User: The target is a GIY-YIG domain-containing protein from a marine sediment metagenome.

Target sequence: MREKTFKNSPKGRSELPSRAGEYILLGKFGNEVYKGRTDNFRRKIKEHHYDKSKIFSYIKIKYGKEYNNDN

Starting antibody Fv, numbered sequentially along each chain (H: heavy, L: light; target residues have no prefix): VH: EVQLVESGAEVKKPGASVKVSCKASGYTSTDSVVTWVRQAPGQGLEWMGWIDPDDGETNYAQRLQGRVTMTTDTSTSTAYMELRSLRSDDTAVYYCARLDMELLFETGEYYEPWGQGTLVTVSS VL: DIQMTQSPSSLSASVGDRVTITCRASQSIGKDLNWYQQKPGKAPKLLISAASRLQSGVPSRFSGSGSGTDFTLTISSLQPDDFATYYCQQIYNDGATFGQGTKLEIK

Predicted structure:
Amino acid sequence: MREKTFKNSPKGRSELPSRAGEYILLGKFGNEVYKGRTDNFRRKIKEHHYDKSKIFSYIKIKYGKEYNNDN
Amino acid sequence: EVQLVESGAEVKKPGASVKVSCKASGYTSTDSVVTWVRQAPGQGLEWMGWIDPDDGETNYAQRLQGRVTMTTDTSTSTAYMELRSLRSDDTAVYYCARLDMELLFETGEYYEPWGQGTLVTVSS
Amino acid sequence: DIQMTQSPSSLSASVGDRVTITCRASQSIGKDLNWYQQKPGKAPKLLISAASRLQSGVPSRFSGSGSGTDFTLTISSLQPDDFATYYCQQIYNDGATFGQGTKLEIK
Repeated sequence: MREKTFKNSPKGRSELPSRAGEYILLGKFGNEVYKGRTDNFRRKIKEHHYDKSKIFSYIKIKYGKEYNNDN
Repeated sequence: EVQLVESGAEVKKPGASVKVSCKASGYTSTDSVVTWVRQAPGQGLEWMGWIDPDDGETNYAQRLQGRVTMTTDTSTSTAYMELRSLRSDDTAVYYCARLDMELLFETGEYYEPWGQGTLVTVSS
Repeated sequence: DIQMTQSPSSLSASVGDRVTITCRASQSIGKDLNWYQQKPGKAPKLLISAASRLQSGVPSRFSGSGSGTDFTLTISSLQPDDFATYYCQQIYNDGATFGQGTKLEIK
């Protein structure tokens, strides 16, 4: 299992892997805004970014062979 | 160890402006917002706003909209808070604070150093 | 603007007492609530994040609870080092307003 954090910016979103796993959206103070699971981080975080119902500044992902499942 | 060092105390007249600096040292990251908080003598903490050094985004307390400007200079790791049109009730200790986001992401530990505070006295 | 109301404004207590301080938000903030301790002449120190998450190096006699609008800081057995002023802070929606504070004095 691997973990990595990305900034919610055009560059940070483009660097997200197209992999399955769990993620946490974090606010500017490191507060948890949302957590979920997806089959594709890049697609899902892009959806959240344009949703506008969630304000988040960071994305922490957890991925690896443990998460290699169809959603 | 991460430290925030603020500029020295200031005495101002009503109507003037003040600009307080907050320099980060020992930091390995400049990504977290810098938050400004003030405290009038014998009073509680008042959030003033924050600035995101990454893109210059700011969020100011509504009471201070129009009178406050926050900026950063990333080359010197320094944040600034300028308060204009000073009045006697702006007399306060002004703090900066900054969460260590790199530590939080790597270890889950919450570490939020604060500056030592800058006393600004506005005397009529 | 989310208003944070602390209770009580001050209290006197003795070493060994159990102390409870409450904080109420004017709207639901989930668990986006911090507690700080401040001693005279010093900057505030973060004690608890996310309503109940005790920070490293903070004694286990401190605890926090609550979600939504009602939050509590508890000191289970008061020690001399705990006489200070305590503040709650909401961090919901990228704001950061504080309660008015609770001064804890030695009886």

However plausible, the structures and binding effects discussed here are computed, not measured.

What does H:p.Asp54Asn/L:p.Ala96Phe do?

Expert: It scores far below the starting design, which remains the reference. H:Asp54 in CDR-H2 forms a salt bridge with target Lys7, while L:Ala96 in CDR-L3 grazes Phe29. The candidate cannot be placed reliably, so its contacts are unknown. Either the lost charge or crowding by the new ring could be responsible.

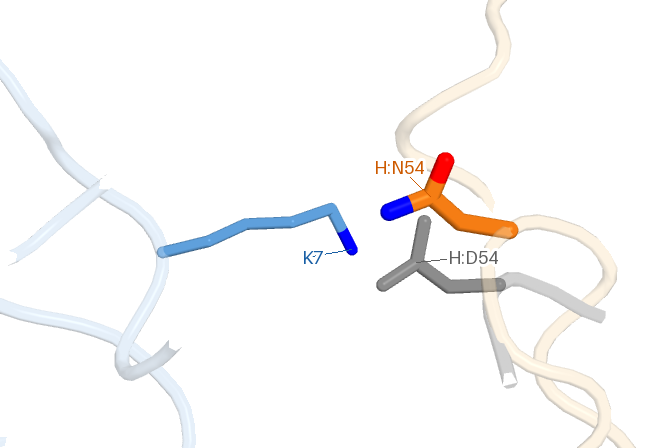
H:p.Asp54Asn beside Lys7, with the old side chain gray, the new one orange and the target blue. Only one of the repeated predictions is pictured each time, with dashes for its possible hydrogen bonds; a bond that most other predictions lack is treated as absent in the text.

User: What about H:p.Leu99Val/L:p.Ile91Leu?

Expert: Computed binding goes down sharply. H:Leu99 in CDR-H3 and L:Ile91 in CDR-L3 both rest against Phe29, and the latter also meets Asn31. No dependable binding mode emerges afterward. Both mutations stay hydrophobic, which suggests that shape matters around this target ring.

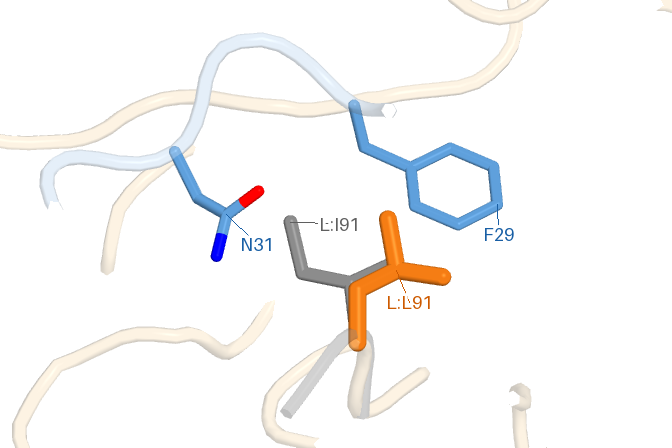
L:p.Ile91Leu near Phe29 and Asn31, overlaid on the reference pose.

User: And L:p.Asp32Ser?

Expert: It is favored by the calculation and becomes the reference. Like aspartate, serine at this CDR-L1 position touches Asn31 and hydrogen-bonds to it. The gains lie elsewhere: H:Met101 and L:Ala96 settle against Phe29, and the L:Ile91 backbone hydrogen-bonds to Asn31. A neutral side chain may let the surrounding loops sit closer.

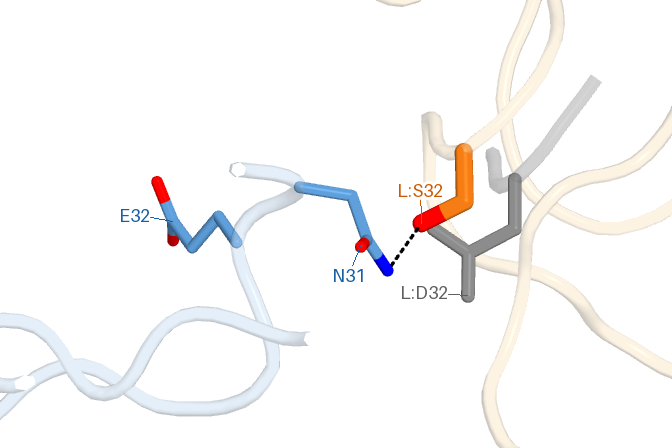
L:p.Asp32Ser with target Asn31 and Glu32.

User: How does L:p.Tyr92Glu fare?

Expert: It is expected to hurt badly. L:Tyr92 in CDR-L3 only brushes Asn31, yet the glutamate candidate has no trustworthy placement. That faint contact hardly explains the drop; negative charge may be unwelcome here.

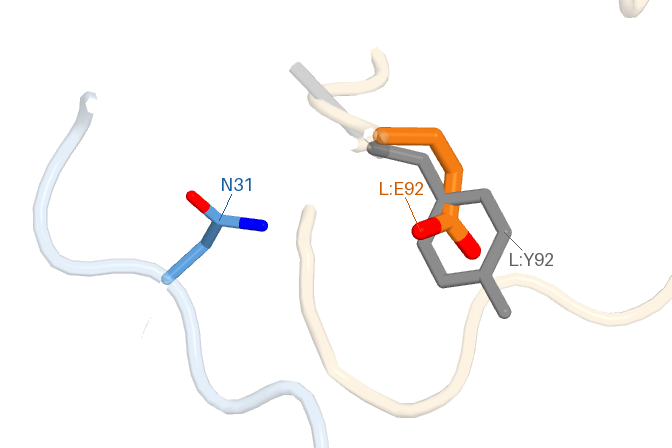
L:p.Tyr92Glu beside target Asn31.

User: What happens with H:p.Ser32Thr/L:p.Ala96Ser?

Expert: The pair scores below the reference and is dropped. H:Thr32 in CDR-H1 leans on Tyr58, which serine only grazes, and L:Ser96 keeps alanine's contact with Phe29. However, H:Val33 loses Phe29, and a Lys7 salt bridge passes from H:Asp31 to H:Asp52. A looser, more polar setting for Phe29 may be the cost.

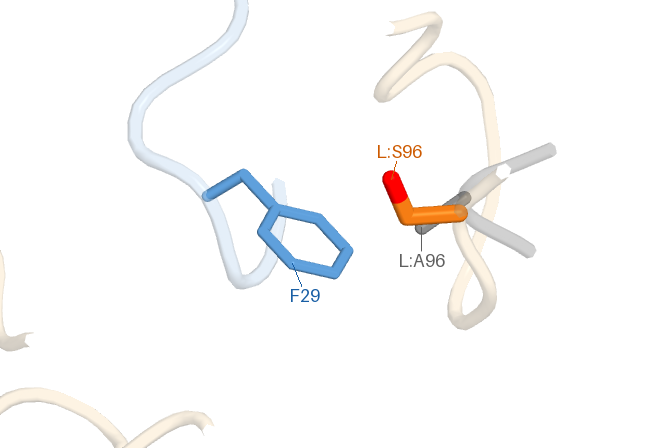
L:p.Ala96Ser beside target Phe29.

User: And H:p.Trp50Glu/H:p.Leu104Gln?

Expert: The calculation strongly disfavors it. H:Trp50 in CDR-H2 lies against Lys28 and Phe29, whereas H:Leu104 in CDR-H3 scarcely reaches Gly30. The new arrangement is uncertain. Losing the broad indole surface seems the likelier cause, though neither mutation is isolated.

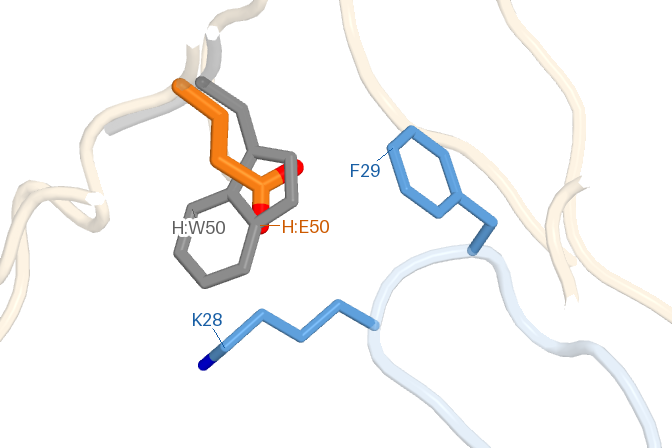
H:p.Trp50Glu near Lys28 and Phe29, superimposed on the reference pose.

User: What does H:p.Ser32Phe do?

Expert: It is predicted to be very harmful. The serine just skims Tyr58, and with phenylalanine no convincing complex forms in the prediction. Threonine here also belongs to a disfavored candidate, so room may be limited.

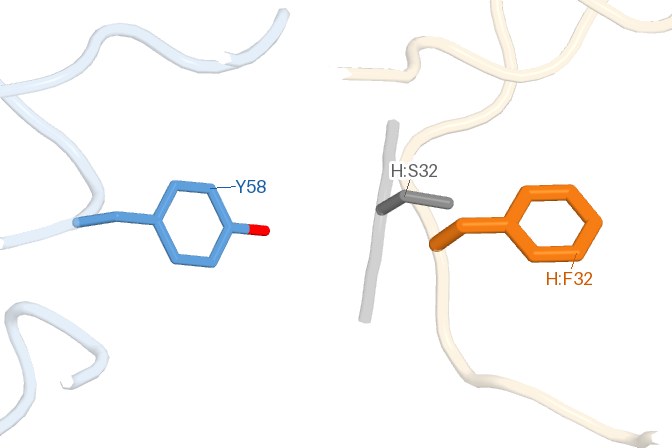
H:p.Ser32Phe near Tyr58, overlaid on the reference pose.

User: How about H:p.Asp54Asn/H:p.Leu104Glu?

Expert: This candidate scores far below the reference. It removes the charge that pairs H:Asp54 with Lys7 and puts an acid where leucine grazes Gly30; its own contacts cannot be assigned. H:p.Asp54Asn again accompanies a large drop, which suggests the charge matters, but each time another mutation could be to blame.

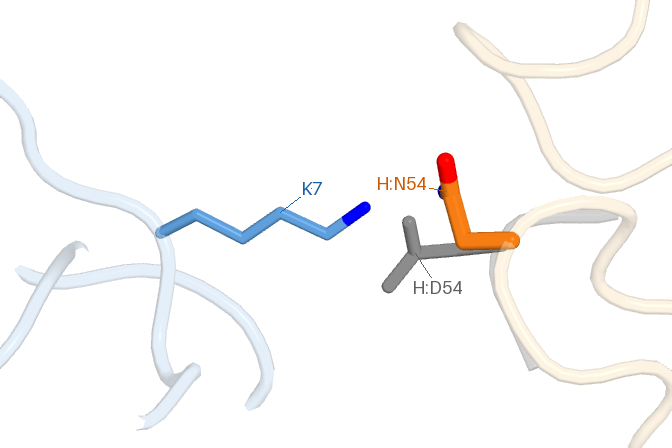
H:p.Asp54Asn near Lys7, placed in the reference pose.

User: What about L:p.Asn93Glu/L:p.Asp94Ile?

Expert: Computed binding goes down steeply. In CDR-L3, L:Asn93 touches Ile55 and hydrogen-bonds to its backbone, while L:Asp94 has no consistent partner. The candidate's position is unresolved. Glutamate lacks asparagine's hydrogen-bond donor, which might matter, as might a change in loop shape.

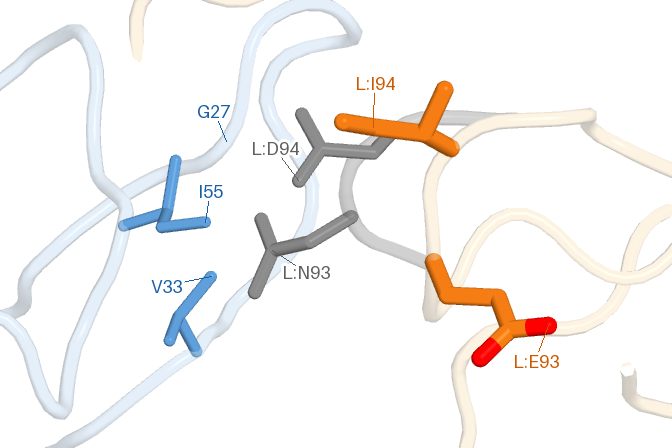
L:p.Asn93Glu/L:p.Asp94Ile near Gly27, Val33 and Ile55, overlaid on the reference pose.

User: And H:p.Val33Ile/H:p.Tyr110Arg?

Expert: The pair is expected to help, and both mutations join the reference. H:Ile33 in CDR-H1 covers Lys28 and Phe29 as valine does, and H:Arg110 in CDR-H3 preserves tyrosine's hydrogen bond to the Phe29 backbone. Lys7 trades H:Asp31 for H:Asp52, but that also occurs in a disfavored candidate. Isoleucine may fill the space better, although these similar contacts leave the cause open.

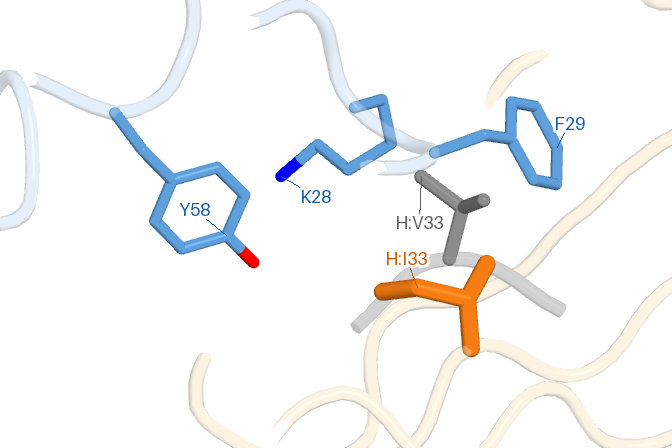
H:p.Val33Ile with target Lys28, Phe29 and Tyr58.

User: What comes of H:p.Arg110Val/L:p.Ile91His?

Expert: It is heavily disfavored by the calculation. Valine's side chain cannot replace arginine's hydrogen bond to the Phe29 backbone, and it makes no lasting contact. L:His91 still meets Phe29 and Asn31, but its backbone hydrogen bond to Asn31 is gone. Losing these polar anchors on the target loop plausibly explains the drop.

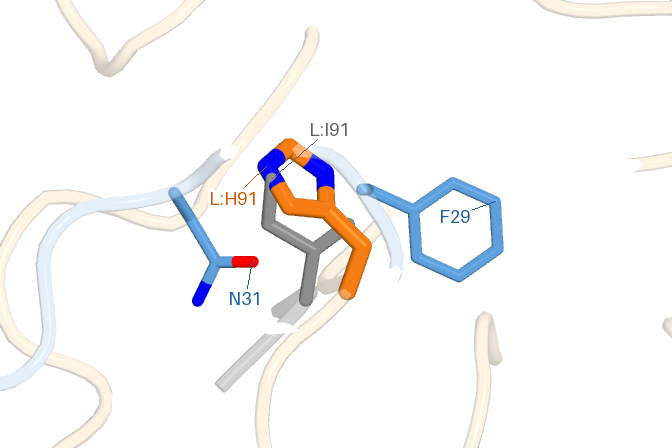
L:p.Ile91His with target Phe29 and Asn31.

User: How does H:p.Asp31Leu/H:p.Met101Leu fare?

Expert: Computed binding goes up, making this the reference. H:Asp31 in CDR-H1 has no stable partner by now, whereas leucine reaches Tyr58. H:Leu101 in CDR-H3 retains methionine's contacts with Phe29 and Tyr58, and H:Leu104 and H:Phe105 close in on Gly30. Broader nonpolar coverage probably helps, but the credit belongs to the pair.

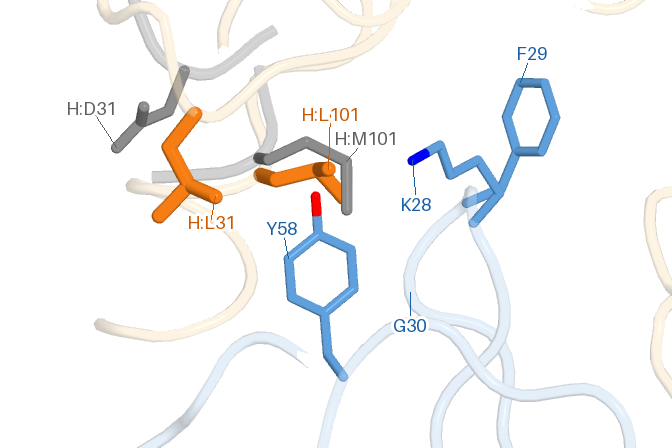
H:p.Asp31Leu/H:p.Met101Leu with target Lys28, Phe29, Gly30 and Tyr58.

User: What about L:p.Tyr92Ala?

Expert: It is predicted to be harmless but offers no gain, so the reference stays. The tyrosine now rests on target Val33, while alanine merely brushes Asn31. The ring appears dispensable, which supports charge as the explanation for the earlier glutamate result.

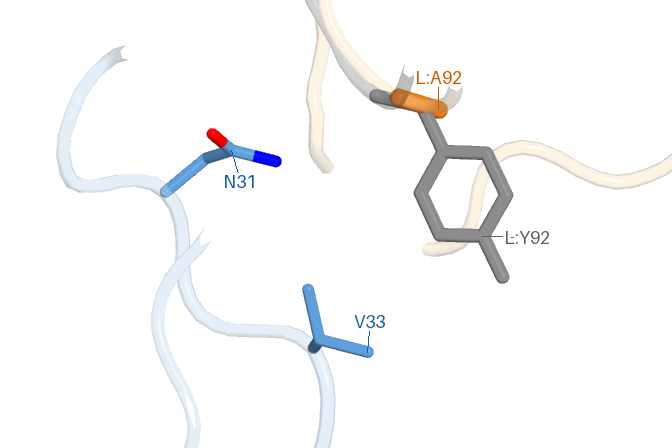
L:p.Tyr92Ala with target Asn31 and Val33.

User: And H:p.Asp52Tyr/L:p.Ile91Gly?

Expert: This pair is expected to hurt greatly. H:Asp52 in CDR-H2 forms salt bridges with Lys7 and Lys28; tyrosine instead lies against Lys28 and hydrogen-bonds to its backbone. L:Gly91 keeps the backbone bond to Asn31 but gives up isoleucine's packing against Phe29 and Asn31. H:Ile33 also loses Lys28, H:Arg110 its bond to Phe29, and L:Tyr92 its contact with Val33. Both charge pairing and fit seem to suffer.

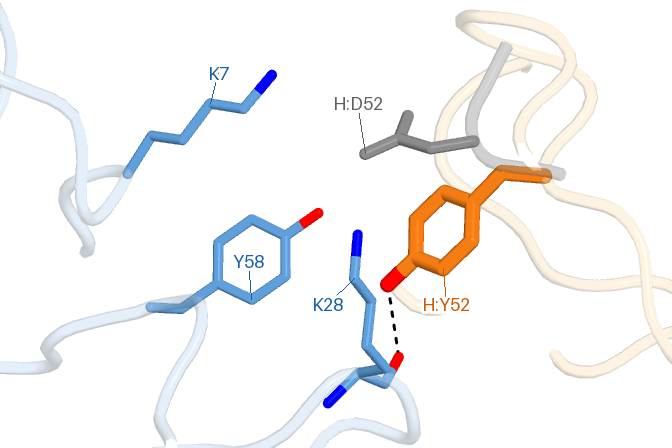
H:p.Asp52Tyr with target Lys7, Lys28 and Tyr58.

User: What does H:p.Phe105Val do?

Expert: It scores below the reference. This CDR-H3 ring spans Thr5, Leu26 and Tyr58 on the target's strands, plus Gly30 in the loop. Valine makes only glancing contact with Thr5, Leu26 and Lys60, so it is probably too short to cover the patch.

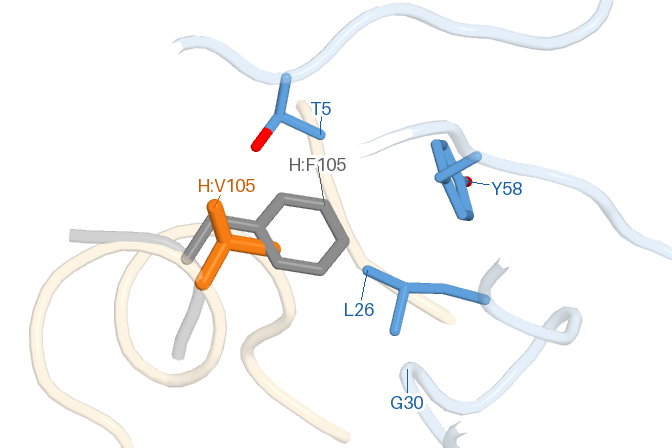
H:p.Phe105Val with target Thr5, Leu26, Gly30 and Tyr58.

User: How about L:p.Ser32His/L:p.Tyr92His?

Expert: Computed binding is about level, and neither mutation is kept. L:His32 preserves serine's interactions with Asn31, touches Val33 and hydrogen-bonds to the Glu32 backbone. The H:Phe105 backbone also gains a bond to Lys60. L:His92, however, loses tyrosine's hold on Val33 without finding another partner. The changes may offset one another.

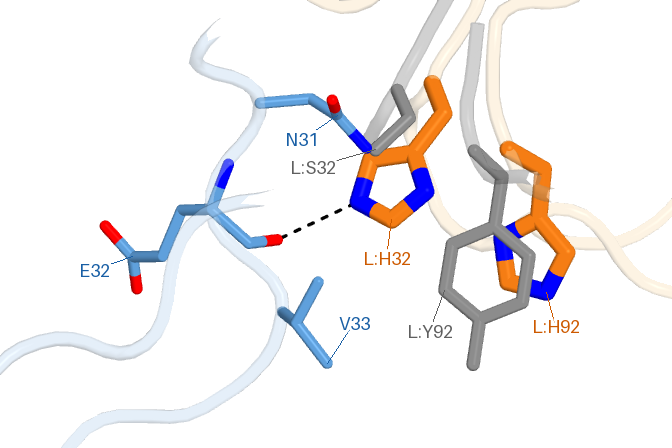
L:p.Ser32His/L:p.Tyr92His with target Asn31, Glu32 and Val33.

User: And H:p.Asp54Glu?

Expert: It scores about the same as the reference, which is retained. Glutamate keeps the salt bridge to Lys7, suggesting that charge matters more here than side-chain length.

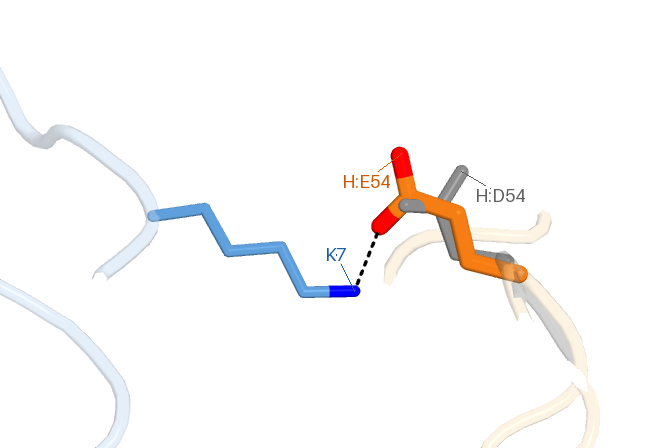
H:p.Asp54Glu beside target Lys7.

User: Which design comes out best overall?

Expert: The one carrying H:p.Asp31Leu/H:p.Val33Ile/H:p.Met101Leu/H:p.Tyr110Arg/L:p.Asp32Ser. It scores far above the start, and its interface is predicted with confidence.

Final sequence: VH: EVQLVESGAEVKKPGASVKVSCKASGYTSTLSIVTWVRQAPGQGLEWMGWIDPDDGETNYAQRLQGRVTMTTDTSTSTAYMELRSLRSDDTAVYYCARLDLELLFETGERYEPWGQGTLVTVSS VL: DIQMTQSPSSLSASVGDRVTITCRASQSIGKSLNWYQQKPGKAPKLLISAASRLQSGVPSRFSGSGSGTDFTLTISSLQPDDFATYYCQQIYNDGATFGQGTKLEIK

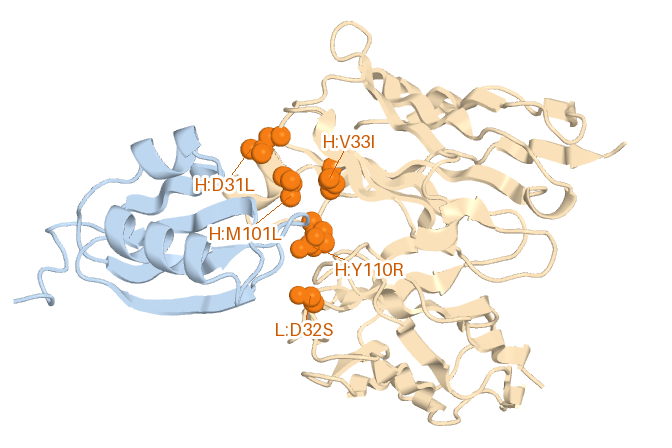
The whole final complex, with the target pale blue, the binder pale orange and side chains that differ from the start as orange spheres.

User: What does this target want from a binder?

Expert: The predictions favor a closely fitted nonpolar pocket around target Phe29, built from H:Ile33, H:Trp50, H:Leu99, H:Leu101, L:Ile91 and L:Ala96. Beside it, they favor hydrophobic cover for Tyr58 from H:Leu31 and H:Leu101, with the large ring of H:Phe105 reaching across the strands.

Acidic side chains are favored opposite Lys7 and Lys28, where H:Asp52, H:Asp54, H:Asp55 and H:Glu57 sit, and glutamate can stand in for H:Asp54. Near Asn31 the preference is for a neutral hydrogen-bonding side chain such as L:Ser32, supported by the L:Ile91 backbone. The Phe29 backbone suits a long hydrogen-bond donor such as H:Arg110.

The single mutations argue against acids in place of L:Ser32 or L:Tyr92, a bulky ring at H:Ser32, and shrinking H:Phe105. With less certainty about each position, the paired mutations argue against removing the CDR-H2 acids or reshaping the pocket at H:Trp50, H:Leu99, L:Ile91 or L:Ala96.